Target, phage shock protein A from Microcystis: MRDDLSNLRSSIIEVIALQKRAEQQYNQAQAEVLKWQERVKLALDKGDESLAQEANIKKKHHINTANIIKNQLEKLNIQVDKLKEKLPILERKINEKSIGSIDTIYRSAFERMEAKFMQSEASSQAIGELSPSDMERGFF

Starting design, a 79-residue minibinder: SEKEEIKEAKELLEEMIKTNKKLYSILKQLAKETGDEDNAEALRAIAKSIKESIKYQEKALEVLAELEEEEEEEEEDED

Structure prediction before any mutation:
Amino acid sequence: MRDDLSNLRSSIIEVIALQKRAEQQYNQAQAEVLKWQERVKLALDKGDESLAQEANIKKKHHINTANIIKNQLEKLNIQVDKLKEKLPILERKINEKSIGSIDTIYRSAFERMEAKFMQSEASSQAIGELSPSDMERGFF
Amino acid sequence: SEKEEIKEAKELLEEMIKTNKKLYSILKQLAKETGDEDNAEALRAIAKSIKESIKYQEKALEVLAELEEEEEEEEEDED
């Protein structure tokens, strides 16, 4: 179905959008690391070890944030690339499924038409020839 | 084989969901721990985007599971 194809494509598009947003947050976390590194230097210049230690803790927190984001983005990028390679095959199988559904609907409509024809033919007797359609239907 | 390609795609999507769930959980925890509200808000925004992305991935996983089941039935008929 078209909805199935849309769901598959949307899963990839949404991950790509997520990657762009997370890359922005990675860059922001890196900027925070530089900001707190400068504050460590300023605190040490003043001889304030307590302030320097507090600033260093905040710097390390932002380093950890950046590392986590980067590691997960690398995994997602690999997974997206591999899934994209399989997309043509998956799209073909989904399209084949849609064609099968159309054939089922068409067959049902054809069966209703033949039932009406069989009623009409019973009213006017066929002279010596039987329709091969009787054998093809199987449920009359 | 197409059956194997569908299975591999399903496994990839399952791994993507796991990766995103881990990232979501980690970013939510970091947002609670950070003292910088601007950074916490940014982390919560990414986590929300990840949670939404997981919904699309779960829908796609249902599609792949259905394709895998149909491919197994077709292979059985060919035997």

The site is a long, mostly helical face of the target. Binder helix 1 runs from target Lys93 and Lys86 past Gln79 to Thr65, while helix 2 follows the target from Gln25 to Asp4 and ends beside Lys97. All structures and binding outcomes here are computed, and none comes from an assay. Each round makes a substitution in the parent, the best binder design so far.

## Round 1: Glu70Gln

Binder Glu70, late in helix 2, forms a salt bridge with target Lys97. With Glu70Gln, predicted affinity is about the same, and the parent stays. Glutamine still lies against Lys97, suggesting that this charge pair adds little.

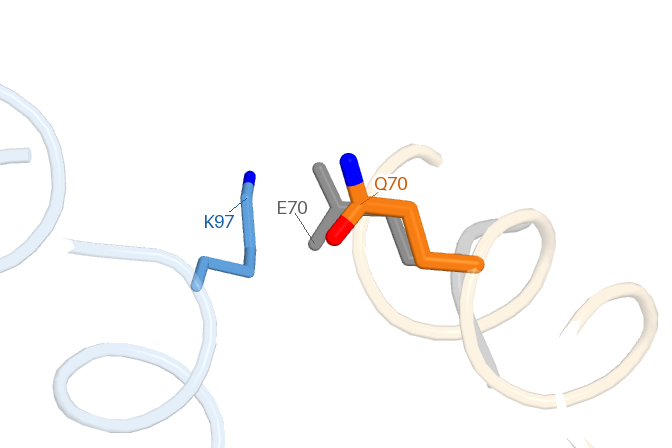
Glu70Gln beside target Lys97, with the old side chain gray, the new one orange and the target residue blue. Dashes in these pictures mark polar contacts in a single prediction; some don't hold up in repeat predictions, and the text doesn't count them.

## Round 2: Glu5Trp

Glu5Trp replaces a helix 1 glutamate that pairs with target Lys86 and touches Ile89. The variant is a far poorer predicted binder and is dropped. It cannot be placed reliably on the target, so blaming the lost charge or the added bulk is conjecture.

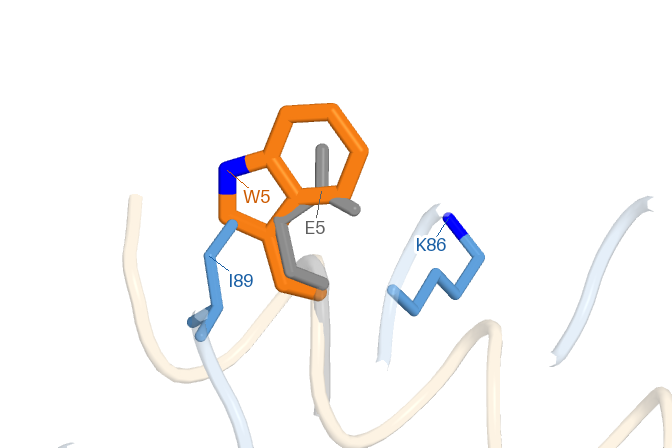
Glu5Trp laid onto the parent's pose, with target Lys86 and Ile89.

## Round 3: Leu23Thr

Binder Leu23, in helix 1, rests against target Gln72. Leu23Thr is predicted to weaken binding and is not kept. Threonine hydrogen-bonds to Gln72, but contacts with target Ile69, Leu76 and Ile94 disappear elsewhere. The new bond probably fails to repay the lost nonpolar packing.

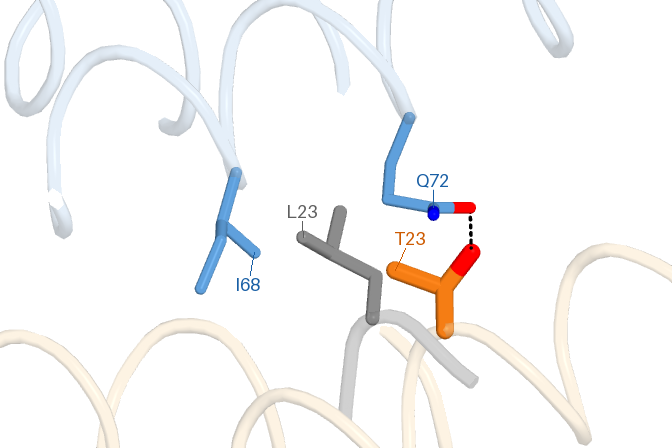
Leu23Thr with target Ile68 and Gln72.

## Round 4: Leu30Met

Leu30Met alters the helix 1 residue that meets target Thr65. The calculation disfavors it, and leucine stays. Methionine also reaches Thr65, but binder Leu27 loses target Ile69 and binder Tyr56 loses target Ser11. A flexible, unbranched chain may seat the helix less well.

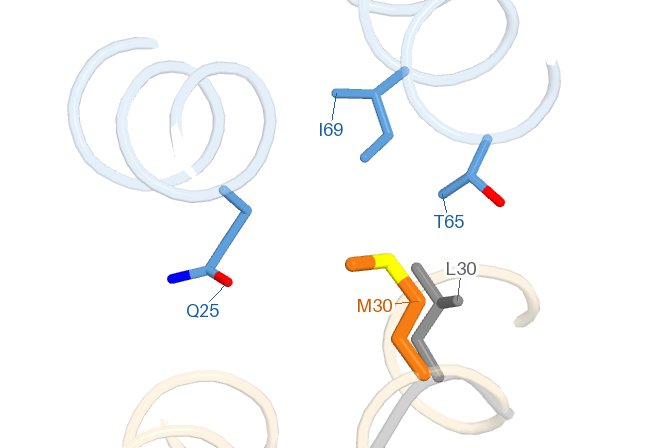
Leu30Met with target Gln25, Thr65 and Ile69, the parent laid onto the new pose.

## Round 5: Glu15Tyr

Binder Glu15, in helix 1, only grazes target Gln79. Predicted affinity is much lower with Glu15Tyr, which is discarded. The ring settles against Gln79, and binder Thr19 loses its hydrogen bond to that residue, so the added bulk may disrupt a useful polar contact.

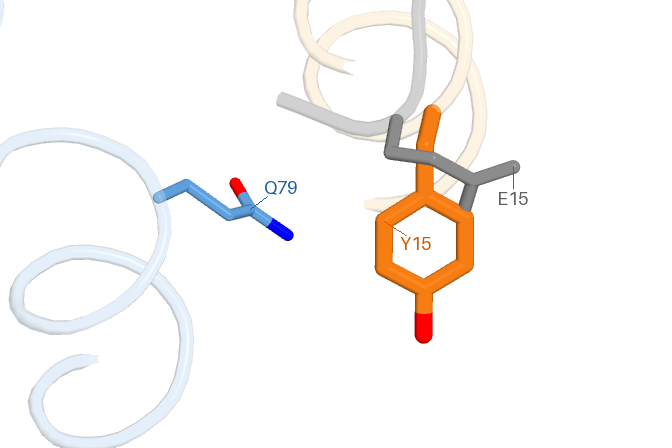
Glu15Tyr with target Gln79.

## Round 6: Leu12Glu

Leu12Glu puts a charge in helix 1 where leucine touches target Lys82 and Lys86. Predicted binding is essentially unchanged, and the parent stands. Glutamate contacts target Gln79, Lys82 and Leu83 without forming a salt bridge. The positive surroundings may offset its weaker hydrophobic character.

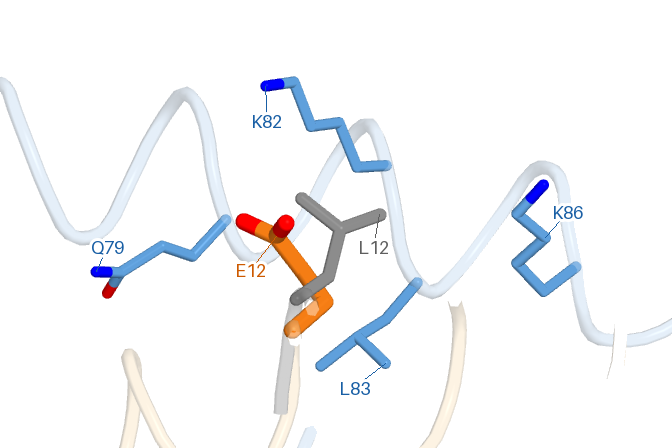
Leu12Glu with target Gln79, Lys82, Leu83 and Lys86.

## Round 7: Glu2Arg

Binder Glu2, at the start of helix 1, forms a salt bridge with target Lys93. Glu2Arg is expected to hurt and is set aside. The binder adopts a different pose, with the arginine against target His61 and His62. Repulsion from the lysine-rich end of the site could explain the move.

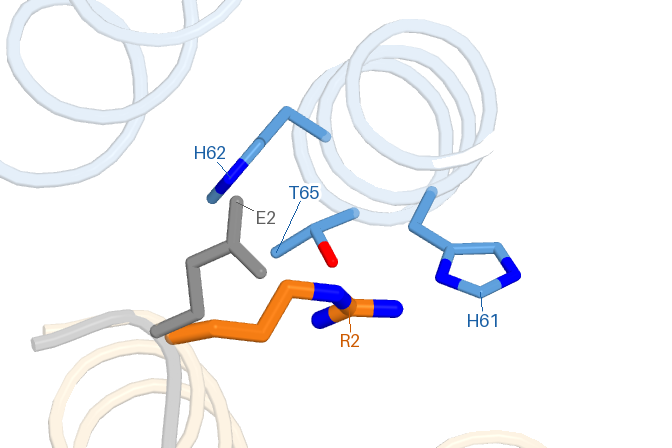
Glu2Arg with target His61, His62 and Thr65, the parent laid onto the new pose.

## Round 8: Glu8Trp

Glu8Trp removes a helix 1 glutamate that lies along target Lys86 and pairs with its charge. The result is a poorer predicted binder, so glutamate remains. The pose changes, leaving tryptophan in only faint contact with target Gln25 and Gln28. The salt bridge may help hold the helix in register.

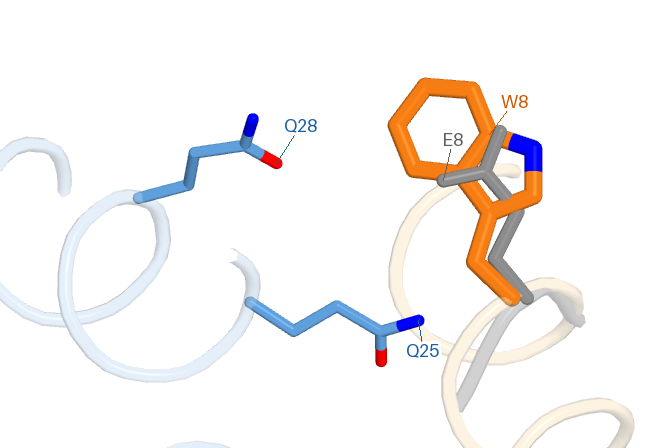
Glu8Trp with target Gln25 and Gln28, the parent laid onto the new pose.

## Round 9: Met16Ala

Binder Met16, midway along helix 1, spans target Val15 and Gln79. Met16Ala lowers predicted affinity and is not adopted. Alanine touches Gln79 and makes a backbone hydrogen bond to it, but no longer reaches Val15. Side-chain length seems to matter here.

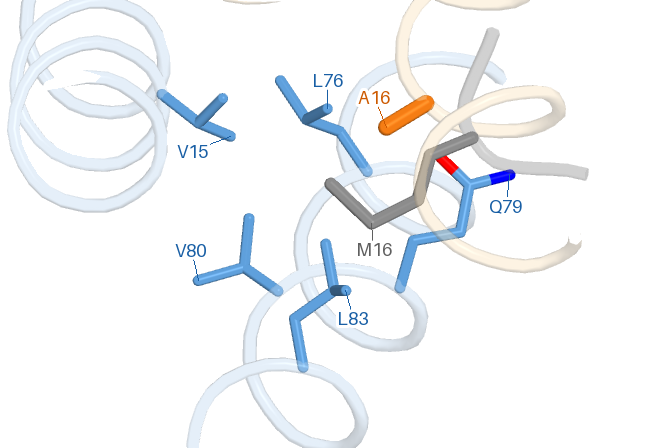
Met16Ala with target Val15, Leu76, Gln79, Val80 and Leu83.

## Round 10: Leu12Ile

Leu12Ile shifts the branch point of the helix 1 side chain lying against target Lys82 and Lys86. It is predicted to strengthen binding, and the variant becomes the parent. Isoleucine retains those lysines and adds target Gln79 and Leu83. Since glutamate does about as well as leucine, shape is a likelier cause than hydrophobicity alone.

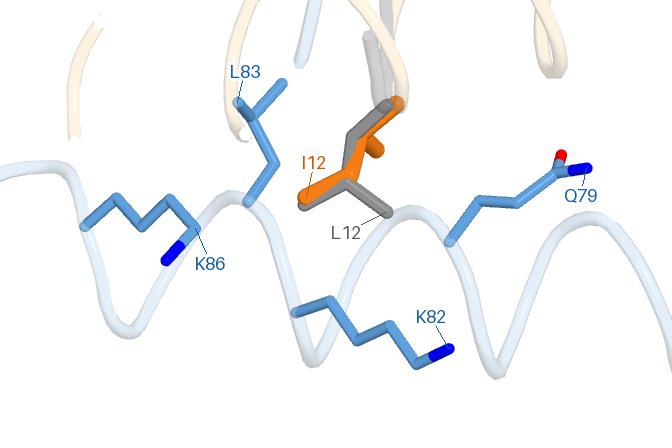
Leu12Ile with target Gln79, Lys82, Leu83 and Lys86.

## Round 11: Tyr56Thr

Binder Tyr56, in helix 2, covers target Ser10, Ser11 and Glu14. Tyr56Thr is favored by the calculation and carried forward. Threonine keeps these contacts and hydrogen-bonds to Glu14, as binder Ser53 now does too. A small hydroxyl-bearing residue probably lets the helix engage this polar patch more closely.

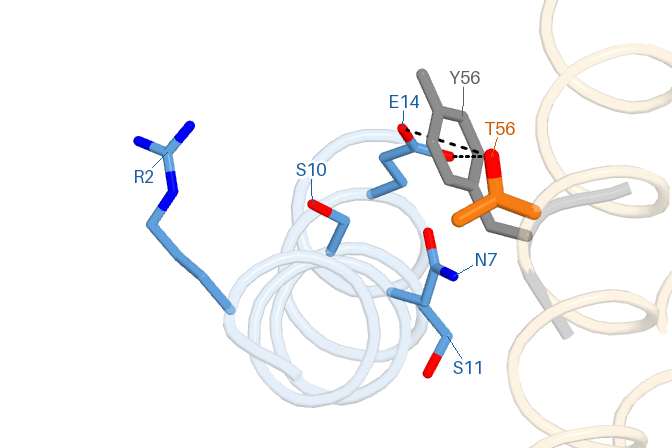
Tyr56Thr with target Asn7, Ser10, Ser11 and Glu14.

## Round 12: Glu2Tyr

In this parent, binder Glu2 forms salt bridges with target Arg92 and Lys93. Glu2Tyr gives a better predicted binder and joins the parent. Tyrosine lies against target Leu90, Lys93, Ile94 and Lys97. Covering the nonpolar residues and the lysines' hydrocarbon stems appears to be worth more than the charge pairing.

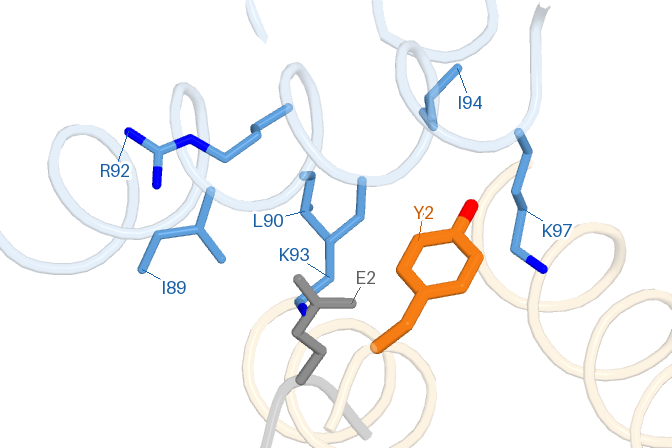
Glu2Tyr with target Leu90, Arg92, Lys93, Ile94 and Lys97.

## Round 13: Leu67Ile

Binder Leu67, late in helix 2, now sits against target Asp4. Leu67Ile makes little difference to predicted affinity and is not retained. Isoleucine makes the same contact, so branching seems unimportant here.

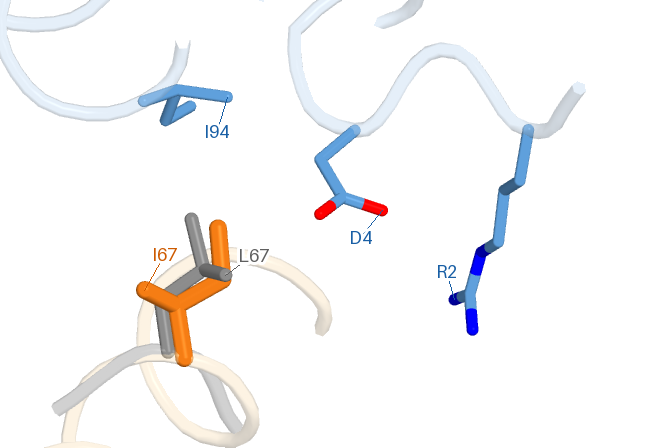
Leu67Ile with target Arg2, Asp4 and Ile94.

## Round 14: Ala42Lys

Ala42Lys lengthens a helix 2 residue that has no consistent target contact. The calculation is indifferent, and alanine stays. Lysine merely brushes target Gln25 and Gln28, probably too peripherally to matter.

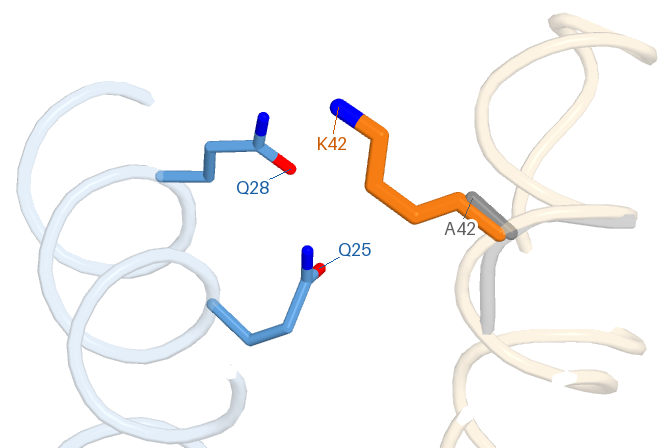
Ala42Lys with target Gln25 and Gln28.

## Round 15: Leu30Ile

Leu30Ile changes the helix 1 leucine facing target Thr65. It is expected neither to help nor to hurt, and the parent is unchanged. Isoleucine preserves the contact. Set beside the methionine result, this suggests that either branched isomer fits.

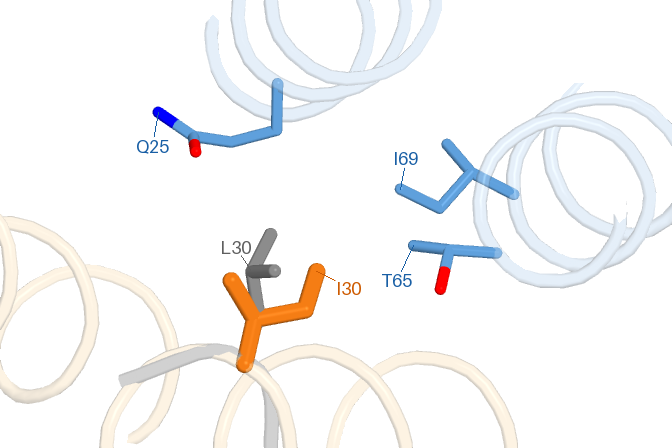
Leu30Ile with target Gln25, Thr65 and Ile69.

## Round 16: Thr56Phe

Binder Thr56 touches target Asn7 and Ser10 and hydrogen-bonds to Glu14. Thr56Phe is predicted to weaken binding greatly and is rejected. Phenylalanine meets Ser10 and Glu14 without the hydrogen bond, and binder Tyr2 loses target Ile94 and Lys97. A bulky nonpolar ring probably suits the carboxylate poorly and shifts the binder.

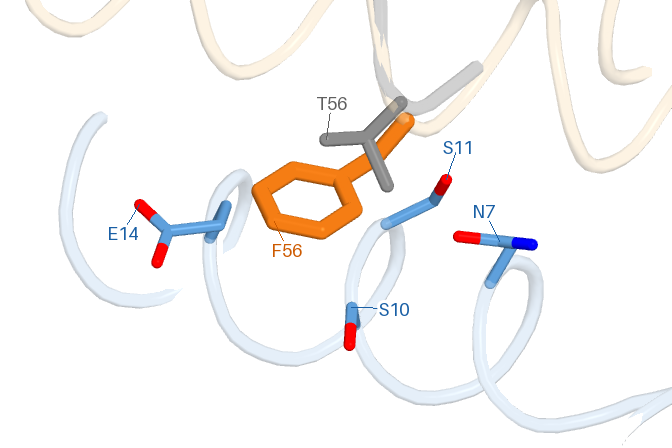
Thr56Phe with target Asn7, Ser10, Ser11 and Glu14.

## Round 17: Tyr2Ile

Binder Tyr2 contacts target Leu90, Lys93, Ile94 and Lys97. Tyr2Ile yields a comparable predicted binder, and tyrosine is kept. Isoleucine holds on to Lys93 and Ile94, which suggests that nonpolar contact there suffices without an aromatic ring.

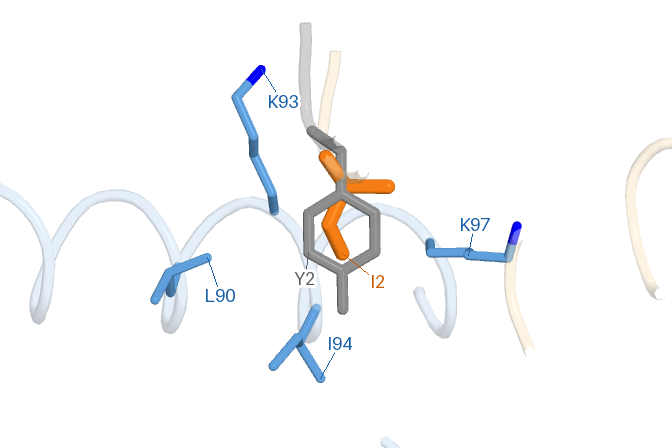
Tyr2Ile with target Leu90, Lys93, Ile94 and Lys97.

## Round 18: Ile6Arg

Binder Ile6, early in helix 1, makes only marginal contact with target Leu90. Ile6Arg is strongly disfavored by the calculation and left out. Arginine presses against Leu90, while binder Tyr2 loses target Ile94 and Lys97, and binder Leu13 loses target Leu8. A long cation beside a leucine and several lysines may unsettle the surrounding packing.

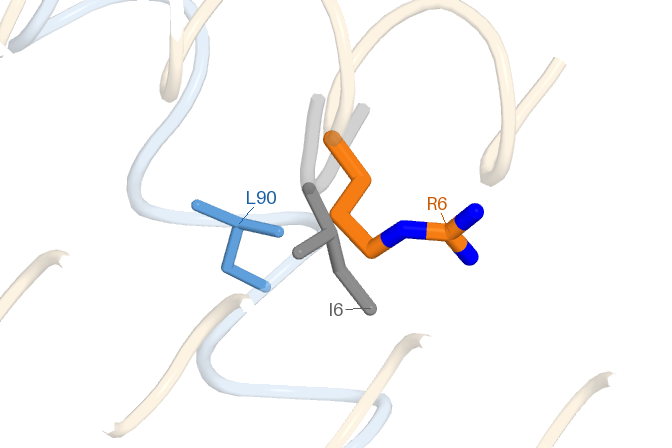
Ile6Arg with target Leu90.

## The design and the target's preferences

Best design overall: SYKEEIKEAKEILEEMIKTNKKLYSILKQLAKETGDEDNAEALRAIAKSIKESIKTQEKALEVLAELEEEEEEEEEDED

It carries Leu12Ile, Tyr56Thr and Glu2Tyr. It is a far better predicted binder than the starting design, and its interface is modelled with confidence.

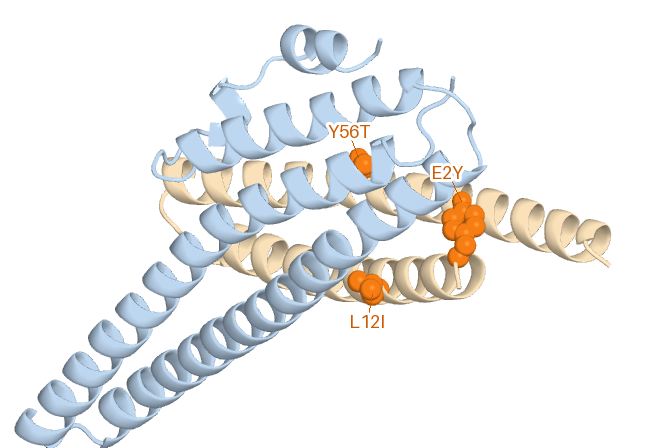
The whole final complex, with the target pale blue, the binder pale orange and the substituted side chains as orange spheres.

On binder helix 1, the predictions favor a side chain with ample nonpolar surface at position 2, tyrosine or isoleucine, against target Lys93 and Ile94. They favor isoleucine at 12 against target Gln79 through Lys86, methionine at 16 to reach target Val15, leucine over threonine at 23, and leucine or isoleucine over methionine at 30. Binder Glu5 and Glu8, which pair with target Lys86, look worth keeping, although tryptophan is the only replacement tried and confounds charge with size.

On helix 2, they favor a small hydrogen-bonding residue at 56, where threonine joins binder Ser53 in engaging target Glu14. Binder positions 42, 67 and 70 tolerate the substitutions tried but gain nothing from them.

The predictions argue against arginine at binder positions 2 and 6, near the target's lysines, and against aromatic rings at 5, 8, 15 and 56. Even light contacts such as binder Ile6 and Glu15 deserve caution, since larger side chains there can touch more of the target while costing other residues their contacts.